# Reading a nanobody interface with a rifampin ADP-ribosyltransferase domain

The target is a rifampin ADP-ribosyltransferase domain-containing protein: MSTADKPKSYTFTAQTYGENGGYVEKTFTVEGPLYHGGGRRLREGAQLTAGRRTNPWGDEGPRSRYVHFTTRLDVAAAYARQSGGHVYVVEPTGDFTIGYSGEEYKSVHPLTVVRRLAPADWQ

The starting binder is a nanobody: QVQLQESGGGLVMTGGSLRLSCAVSGRTDSNYLIAWFRQAPGKEREFVSGMRWRGGRTYSADSVKDRFTISRDKTKNTVYLQMNSLKPEDTAVYYCAAVRVVNDLIMFDDDDYAYWGQGTQVTVSS

Structure prediction before any mutation:
């Protein structure tokens, strides 16, 4: 990843602790590039939509409402290795929020594939 | 890794109270969110109330925040849900769930929780 280019910034909202057992919505900023690792072979400009996910008990569950992405190349690479697949640079097409790991993001909207990374860049 | 076991469910009349317990075992010194979810027949599982294991900060769904209180007893490694002023629409299977977090965010979606108990039935009769 080159640090010479200005990274694109994205905003999202998430819920944080409020007063008296309540919560408040706040806006956060995250800087790209954004990555997706997975088994599907996708071309530049393709729309990446949600697929099936394993539920927390290990069984294959219903189709996920979410596509997932991350700012961490190493995280995306791990998913790609598990699936024998690829790492892509992606762009969200709508709103998104942060997932449980604090380093993965999720959206109900498709991701646009900007490009596929060469294997040497992530393996 | 944590294991969770719910107890304390049962049959109660409208207006009554119950206290659910969630026994927590495993690595309880980690930064976990512990939350209660519930699922009524034919409905999707929904968030009820949650808290940080460390620090004890809590958050609750608006529909229950005036009636339900989440708490913990660190010496017993147990999270409680005190349910007061129960209504028939509170009838559901109640689940305890947990996830390790690295920030100060709140997770309302059941997709965000990694560990789950088996559930305990709460039935509120007229």
């Amino acid at each position: 990843m080159s640090t010479a280019d200005k990274p694109k910034s994205y905003t999202f909202t998430a819920q944080t602790y409020g007063e008296n057992g309540g919560y408040v919505e706040k806006t956060f900023t995250v800087e790209g590039p954004l990555y997706h690792g997975g088994g599907r072979r996708l071309r530049e400009g393709a729309q990446l939509t949600a697929g099936r996910r394993t539920n927390p008990w290990g069984d294959e569950g219903p189709r996920s409402r979410y596509v997932h992405f991350t700012t961490r190349l190493d995280v995306a690479a791990a998913y790609a290795r598990q699936s024998g697949g690829h790492v892509y640079v992606v762009e969200p097409t709508g709103d998104f929020t942060i997932g449980y790991s604090g380093e993965e993001y999720k959206s109900v909207h498709p991701l646009t594939v900007v490009r596929r990374l060469a294997p040497a860049d992530w393996q | 890794q944590v294991q969770l076991q719910e107890s304390g469910g049962g049959l109660v009349m409208t207006g009554g109270s119950l206290r659910l317990s969630c026994a927590v075992s495993g690595r309880t010194d980690s930064n976990y969110l512990i939350a209660w979810f519930r699922q009524a027949p034919g409905k999707e599982r929904e968030f009820v109330s949650g808290m940080r294991w460390r620090g004890g900060r809590t958050y609750s769904a608006d529909s229950v925040k005036d009636r339900f209180t989440i708490s913990r007893d660190k010496t017993k490694n147990t999270v409680y849900l005190q349910m007061n002023s129960l209504k028939p629409e509170d009838t559901a299977v109640y689940y305890c769930a947990a996830v390790r977090v690295v920030n100060d965010l709140i997770m309302f979606d059941d997709d965000d929780y990694a560990y789950w108990g088996q559930g305990t039935q709460v039935t509120v009769s007229s």

The nanobody's third binding loop, CDR3, lies against target strand residues including Q15, Y17 and Y23, and against the target loop around Y100. Its aspartates meet target R53, R65 and K106, while the second loop, CDR2, also touches target Y17.

All structures and outcomes here are computed, and none has been checked by experiment. Numbering is sequential along each chain and follows no antibody scheme. Residues belong to the binder unless marked as the target's.

## CDR2 and the acidic end of CDR3

Round 1. Does the R57T+Y113W variant gain or lose affinity for the target?

Result: It is predicted to lose affinity, so the starting design stays. R57 in CDR2 rests against target Y17, while Y113 in CDR3 has no steady partner. The variant cannot be placed reliably on the target, and neither mutation can be blamed alone.

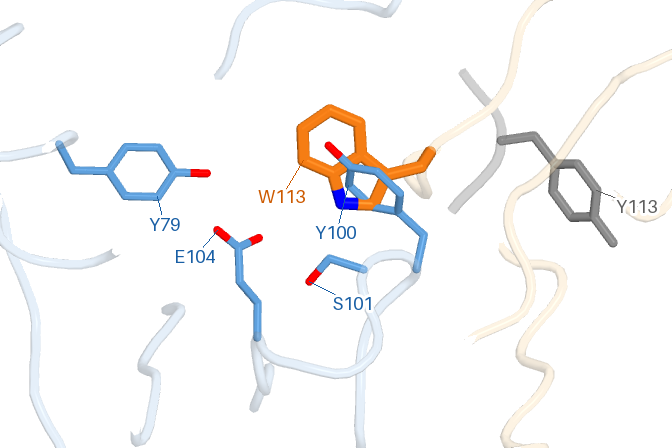
Y113W laid onto the earlier design's pose, with the old side chain gray, the new one orange, and target Y79, Y100, S101 and E104 blue. Dashes in these pictures mark polar contacts in a single prediction; the text goes by what most predictions agree on, which may be fewer bonds.

Round 2. Is D111S+D112E expected to increase affinity?

Result: No, a decrease is expected. D111 forms salt bridges with target R53 and R65, and D112 with target K106. Serine removes one charge and glutamate moves the other outward. Either could disturb these pairings, but the variant's pose is too uncertain to tell.

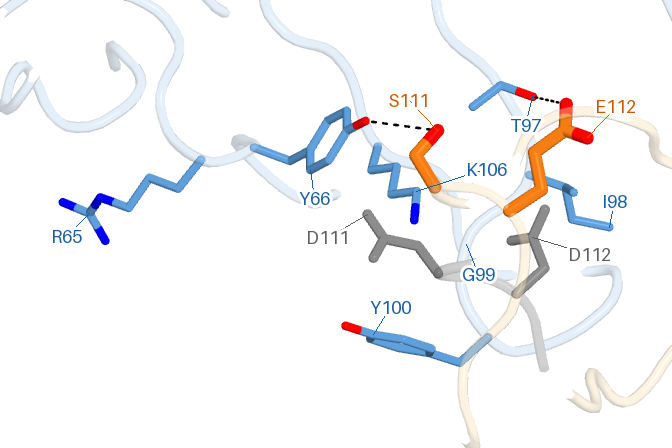
D111S+D112E near target R65, Y66, Y100 and K106.

## Along the target strand

Round 3. How does I106V compare with the best design so far?

Result: It probably outperforms it, and is carried forward. Valine keeps isoleucine's backbone hydrogen bond with target Q15 and its contacts with target Q15, T16 and Y17. Both side chains are beta-branched, which suits an extended backbone. The unchanged contacts do not explain the gain.

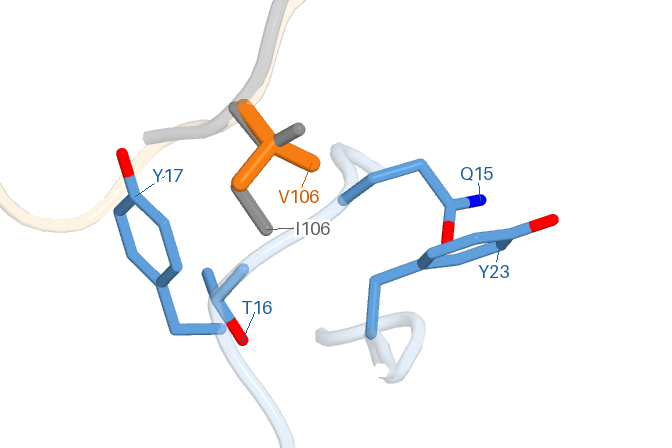
I106V beside target Q15, T16, Y17 and Y23.

Round 4. Is R57S beneficial, detrimental or neutral?

Result: Neutral in the prediction, and it is not kept. Serine still touches target Y17 but loses arginine's hydrogen bond to the backbone of target G18, and some CDR3 contacts shift. The long, charged side chain appears dispensable.

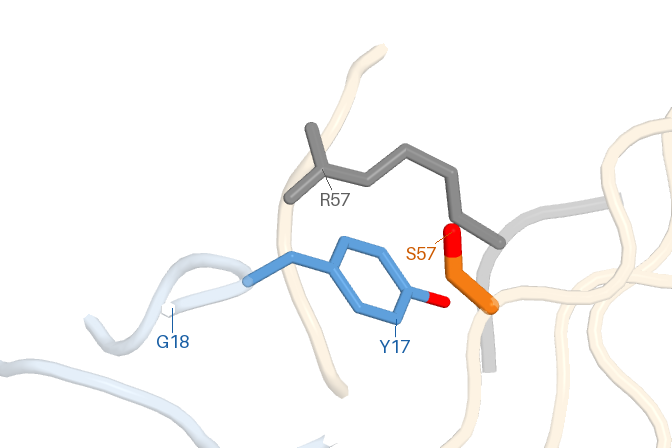
R57S beside target Y17 and G18.

## CDR3 against the target loops

Round 5. Does V99P+D112N gain or lose affinity?

Result: It loses a great deal of predicted affinity. Beforehand, V99 touches target Y100 and D112 pairs with target K106; afterwards, no dependable pose emerges. Proline restricts the backbone and asparagine removes a charge, so either could be responsible.

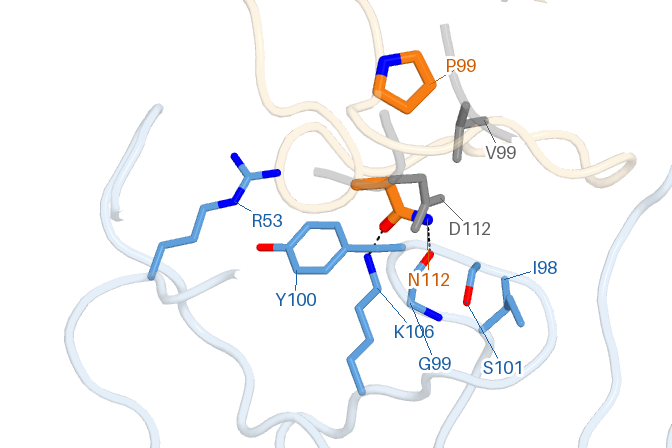
V99P+D112N near target R53, Y100, S101 and K106.

Round 6. Is D111E expected to increase affinity?

Result: Yes, an increase is expected, and E111 is kept. In the best design so far, D111 hydrogen-bonds to target S64 and touches target Y66. Glutamate retains both, settles against target S64 and adds a hydrogen bond to the backbone of target R65. Its extra reach seems to outweigh the lost contacts of L105 with target I98 and A114 with target Y100.

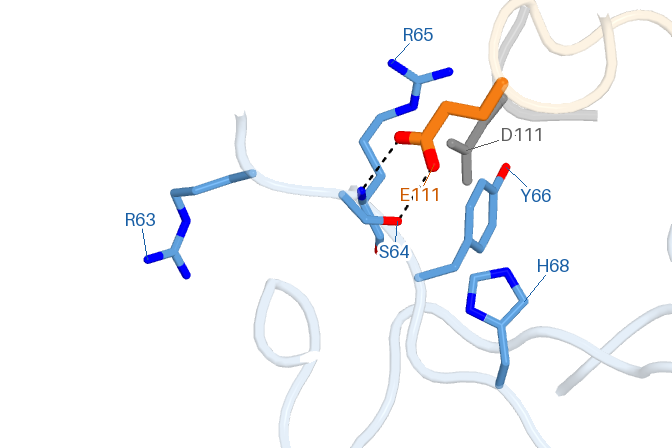
D111E among target R63, S64, R65, Y66 and H68.

Round 7. How does D112V fare against the best design so far?

Result: It probably underperforms by a wide margin. D112 touches target Y100 and forms a salt bridge with target K106. Valine cannot pair with a lysine's charge, which may be why the variant finds no convincing placement.

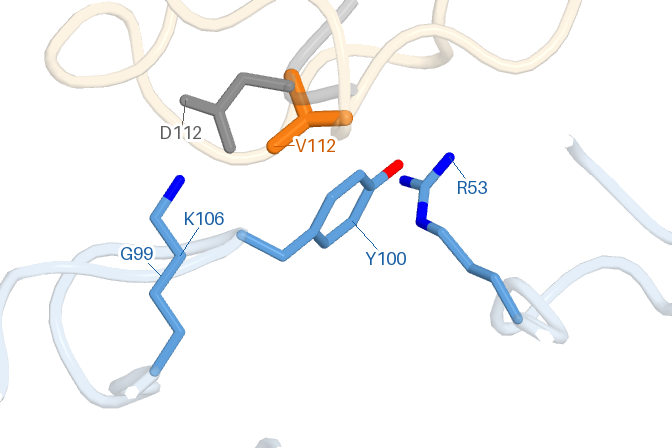
D112V near target R53, G99, Y100 and K106.

Round 8. Which label fits A114L: beneficial, detrimental or neutral?

Result: Neutral, as modelled, so alanine stays. Neither side chain makes steady target contact from this late CDR3 position. L105 regains its contact with target I98, without evident benefit.

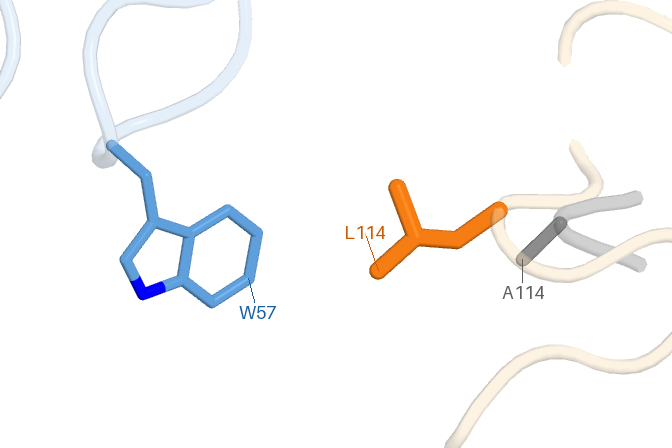
A114L with target W57.

## The middle of CDR3 and the tip of CDR2

Round 9. Does L105R+F108Y gain or lose affinity?

Result: Predicted affinity falls sharply. L105 lies against target A14, and F108 against target Q15 and Y23. The mutations add a charge and a hydroxyl where nonpolar side chains sit. That may be unwelcome, but the new pose is unresolved and the two effects cannot be separated.

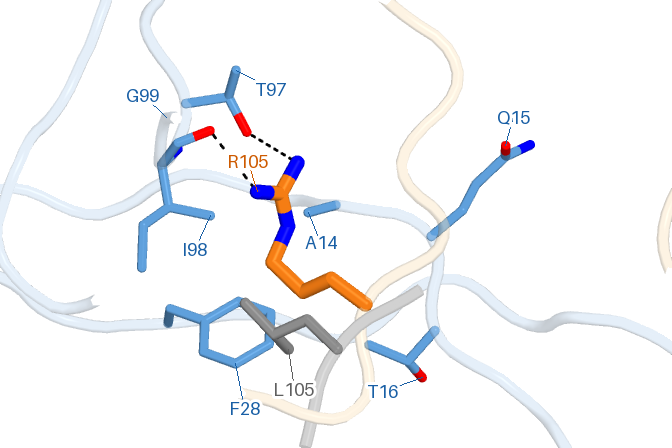
L105R near target A14, Q15, F28 and I98.

Round 10. Is G55R expected to increase affinity?

Result: No, essentially no change is expected, and glycine stays. Neither residue makes a lasting target contact from this CDR2 position.

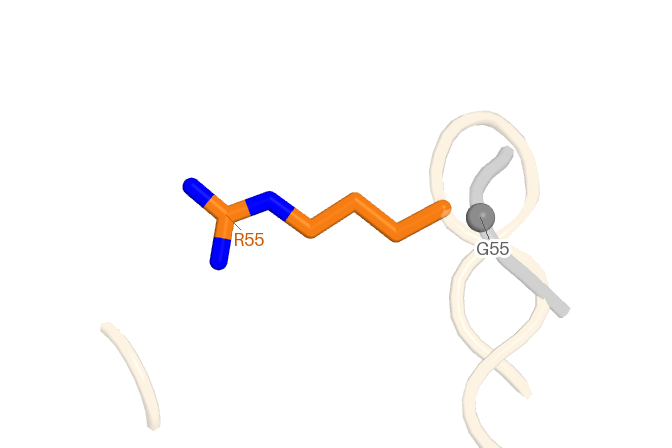
G55R, with no target residue close enough to draw.

Round 11. How does N103P+M107F compare with the best design so far?

Result: It probably does better, and both mutations are kept. N103 only grazes target G102, whereas proline rests against target Y100 and G102. Phenylalanine keeps methionine's contact with target Y100 and adds target G99. V102 also gains a backbone hydrogen bond with target Y100. Proline may steady the loop while the ring fills space, but the credit belongs to the pair.

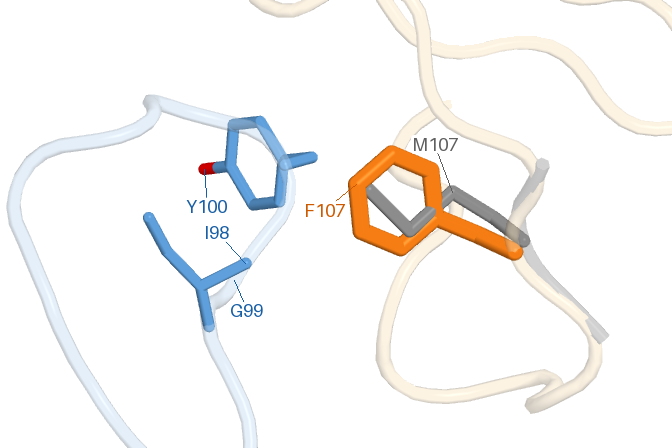
M107F beside target I98, G99 and Y100.

## Around target Y100 and K106

Round 12. Is D112L beneficial, detrimental or neutral?

Result: Strongly detrimental in the prediction. Leucine cannot make aspartate's salt bridge with target K106, and no reliable pose remains. Like valine, it suggests that a hydrophobic side chain cannot replace this charge.

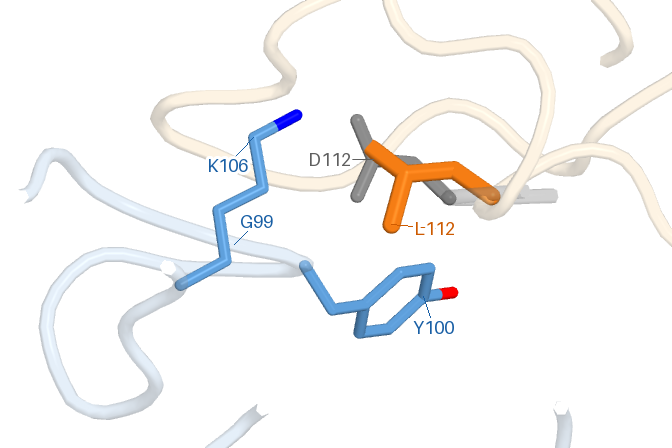
D112L near target G99, Y100 and K106.

Round 13. Does V99Y gain or lose affinity?

Result: A large loss is predicted. Valine sits against target Y100, while tyrosine only brushes target S101. Some contacts appear elsewhere, but backbone hydrogen bonds vanish between V102 and target Y100 and between S60 and target G21. The bulky ring may shift the binder out of alignment.

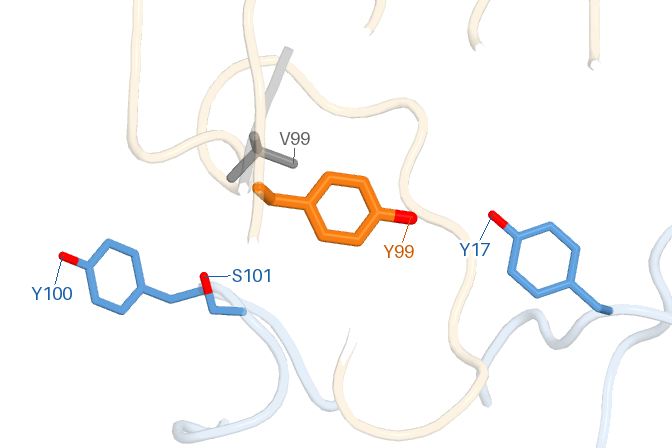
V99Y near target Y17, Y100 and S101.

## The CDR2 side, around target Y17 and Y23

Round 14. Is D104V expected to increase affinity?

Result: No, a decrease is expected. In CDR3, aspartate lies against target Y17. Valine instead touches target T16 and makes a backbone hydrogen bond with target Y17. These contacts do not readily explain the loss, and they show that an added hydrogen bond guarantees nothing.

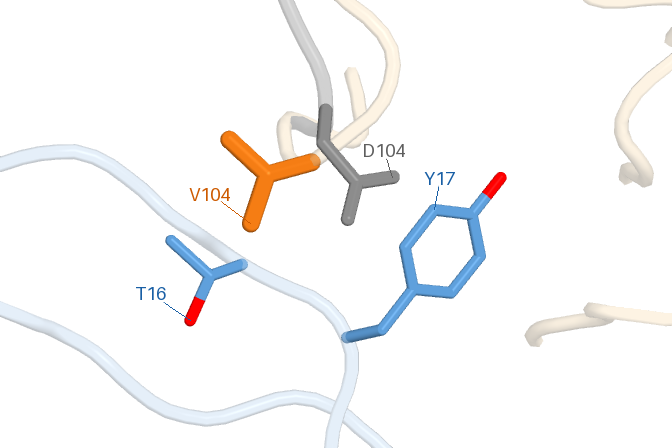
D104V beside target T16 and Y17.

Round 15. How does F108K fare against the best design so far?

Result: It probably falls far short. Phenylalanine covers target Q15 and Y23, whereas the lysine variant has no trustworthy placement. A flexible, charged side chain seems a poor substitute for that nonpolar surface.

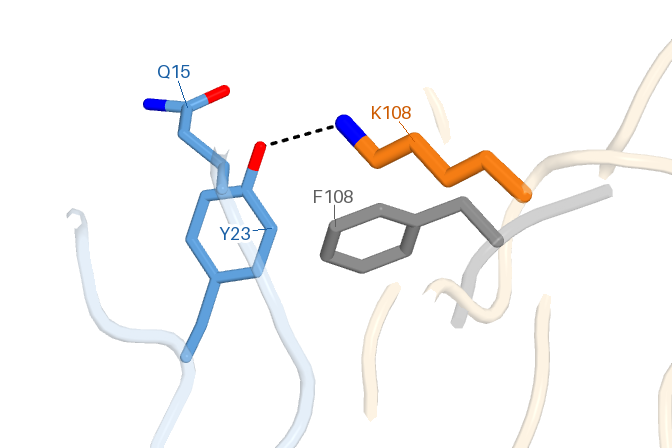
F108K beside target Q15 and Y23.

Round 16. Which label fits R57N+F108I: beneficial, detrimental or neutral?

Result: Beneficial, as computed, and both are carried forward. Asparagine keeps arginine's contact with target Y17. Isoleucine gives up target Q15 but retains target Y23. Y59 now also reaches target Y23, and L105 reaches target F28. The smaller side chains may let their neighbours settle closer, though neither mutation is tested alone.

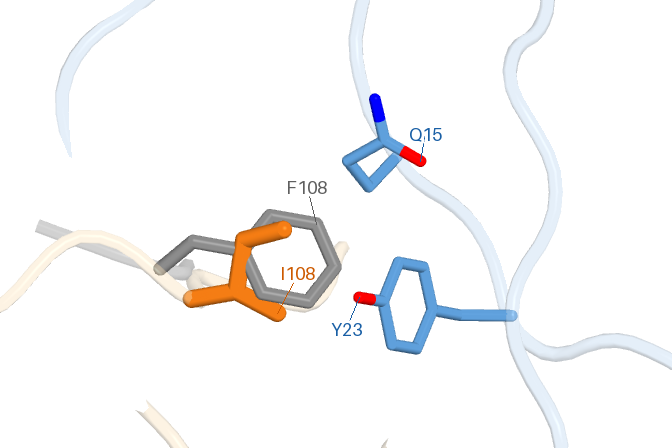
F108I beside target Q15 and Y23.

Round 17. Does Y59L gain or lose affinity?

Result: Modelled affinity drops steeply. This CDR2 tyrosine spans target Y17 and Y23, while leucine reaches only the latter. Despite some new contacts elsewhere, P103 loses target Y100 and G102, and L105 loses target A14. The broad ring may help seat both binder loops.

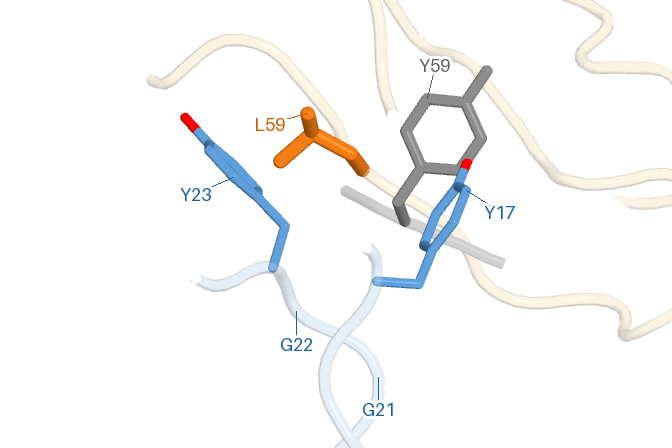
Y59L among target Y17, G21, G22 and Y23.

Round 18. Is G55R expected to increase affinity when made on the present design?

Result: No, this time a decrease is expected, and glycine stays. Neither residue has a steady target partner, so contacts offer no explanation. A mutation that is neutral in one background can be costly in another.

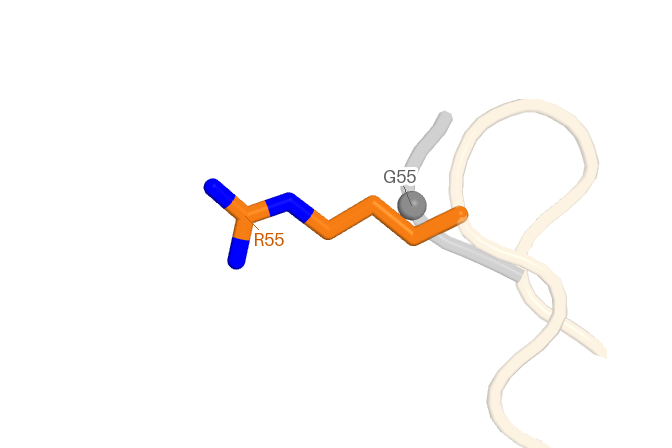
G55R, with no target residue near enough to show.

## The whole interface

The best design overall carries R57N+N103P+I106V+M107F+F108I+D111E: QVQLQESGGGLVMTGGSLRLSCAVSGRTDSNYLIAWFRQAPGKEREFVSGMRWRGGNTYSADSVKDRFTISRDKTKNTVYLQMNSLKPEDTAVYYCAAVRVVPDLVFIDDEDYAYWGQGTQVTVSS

It is predicted to be far better than the starting design, with moderate confidence in its modelled interface.

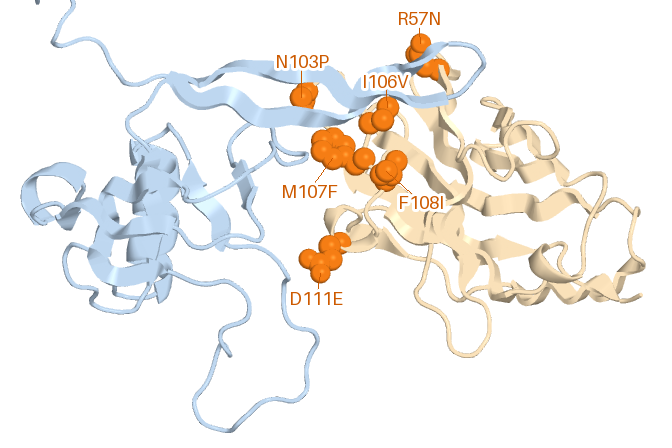
The final complex, with the target pale blue, the binder pale orange and the side chains that differ from the start as orange spheres.

## What this target wants

The predictions favor a largely nonpolar CDR3 surface braced by backbone hydrogen bonds. V106 pairs with target Q15, flanked by L105 against target A14 and F28 and by I108 against target Y23. V99, P103 and F107 gather around target Y100, whose backbone bonds to V102. Outside CDR3, an aromatic Y59 spanning target Y17 and Y23 is favored, and position 57 can accept a small polar residue. In the framework, F47 meets target Y23 and S60 bonds to the backbone of target G21.

Beside this surface, the predictions favor acids: D109 for target R65 and Y66, the longer E111 for the target loop at S64 and R65, and D112 for target K106. Every variant that replaces D112 fares worse. The predictions also argue against a bulky ring at 99, lysine at 108, leucine at 59 and valine at 104, and they give no reward for the larger side chains tried at 55 and 114, which find no steady partner on the target.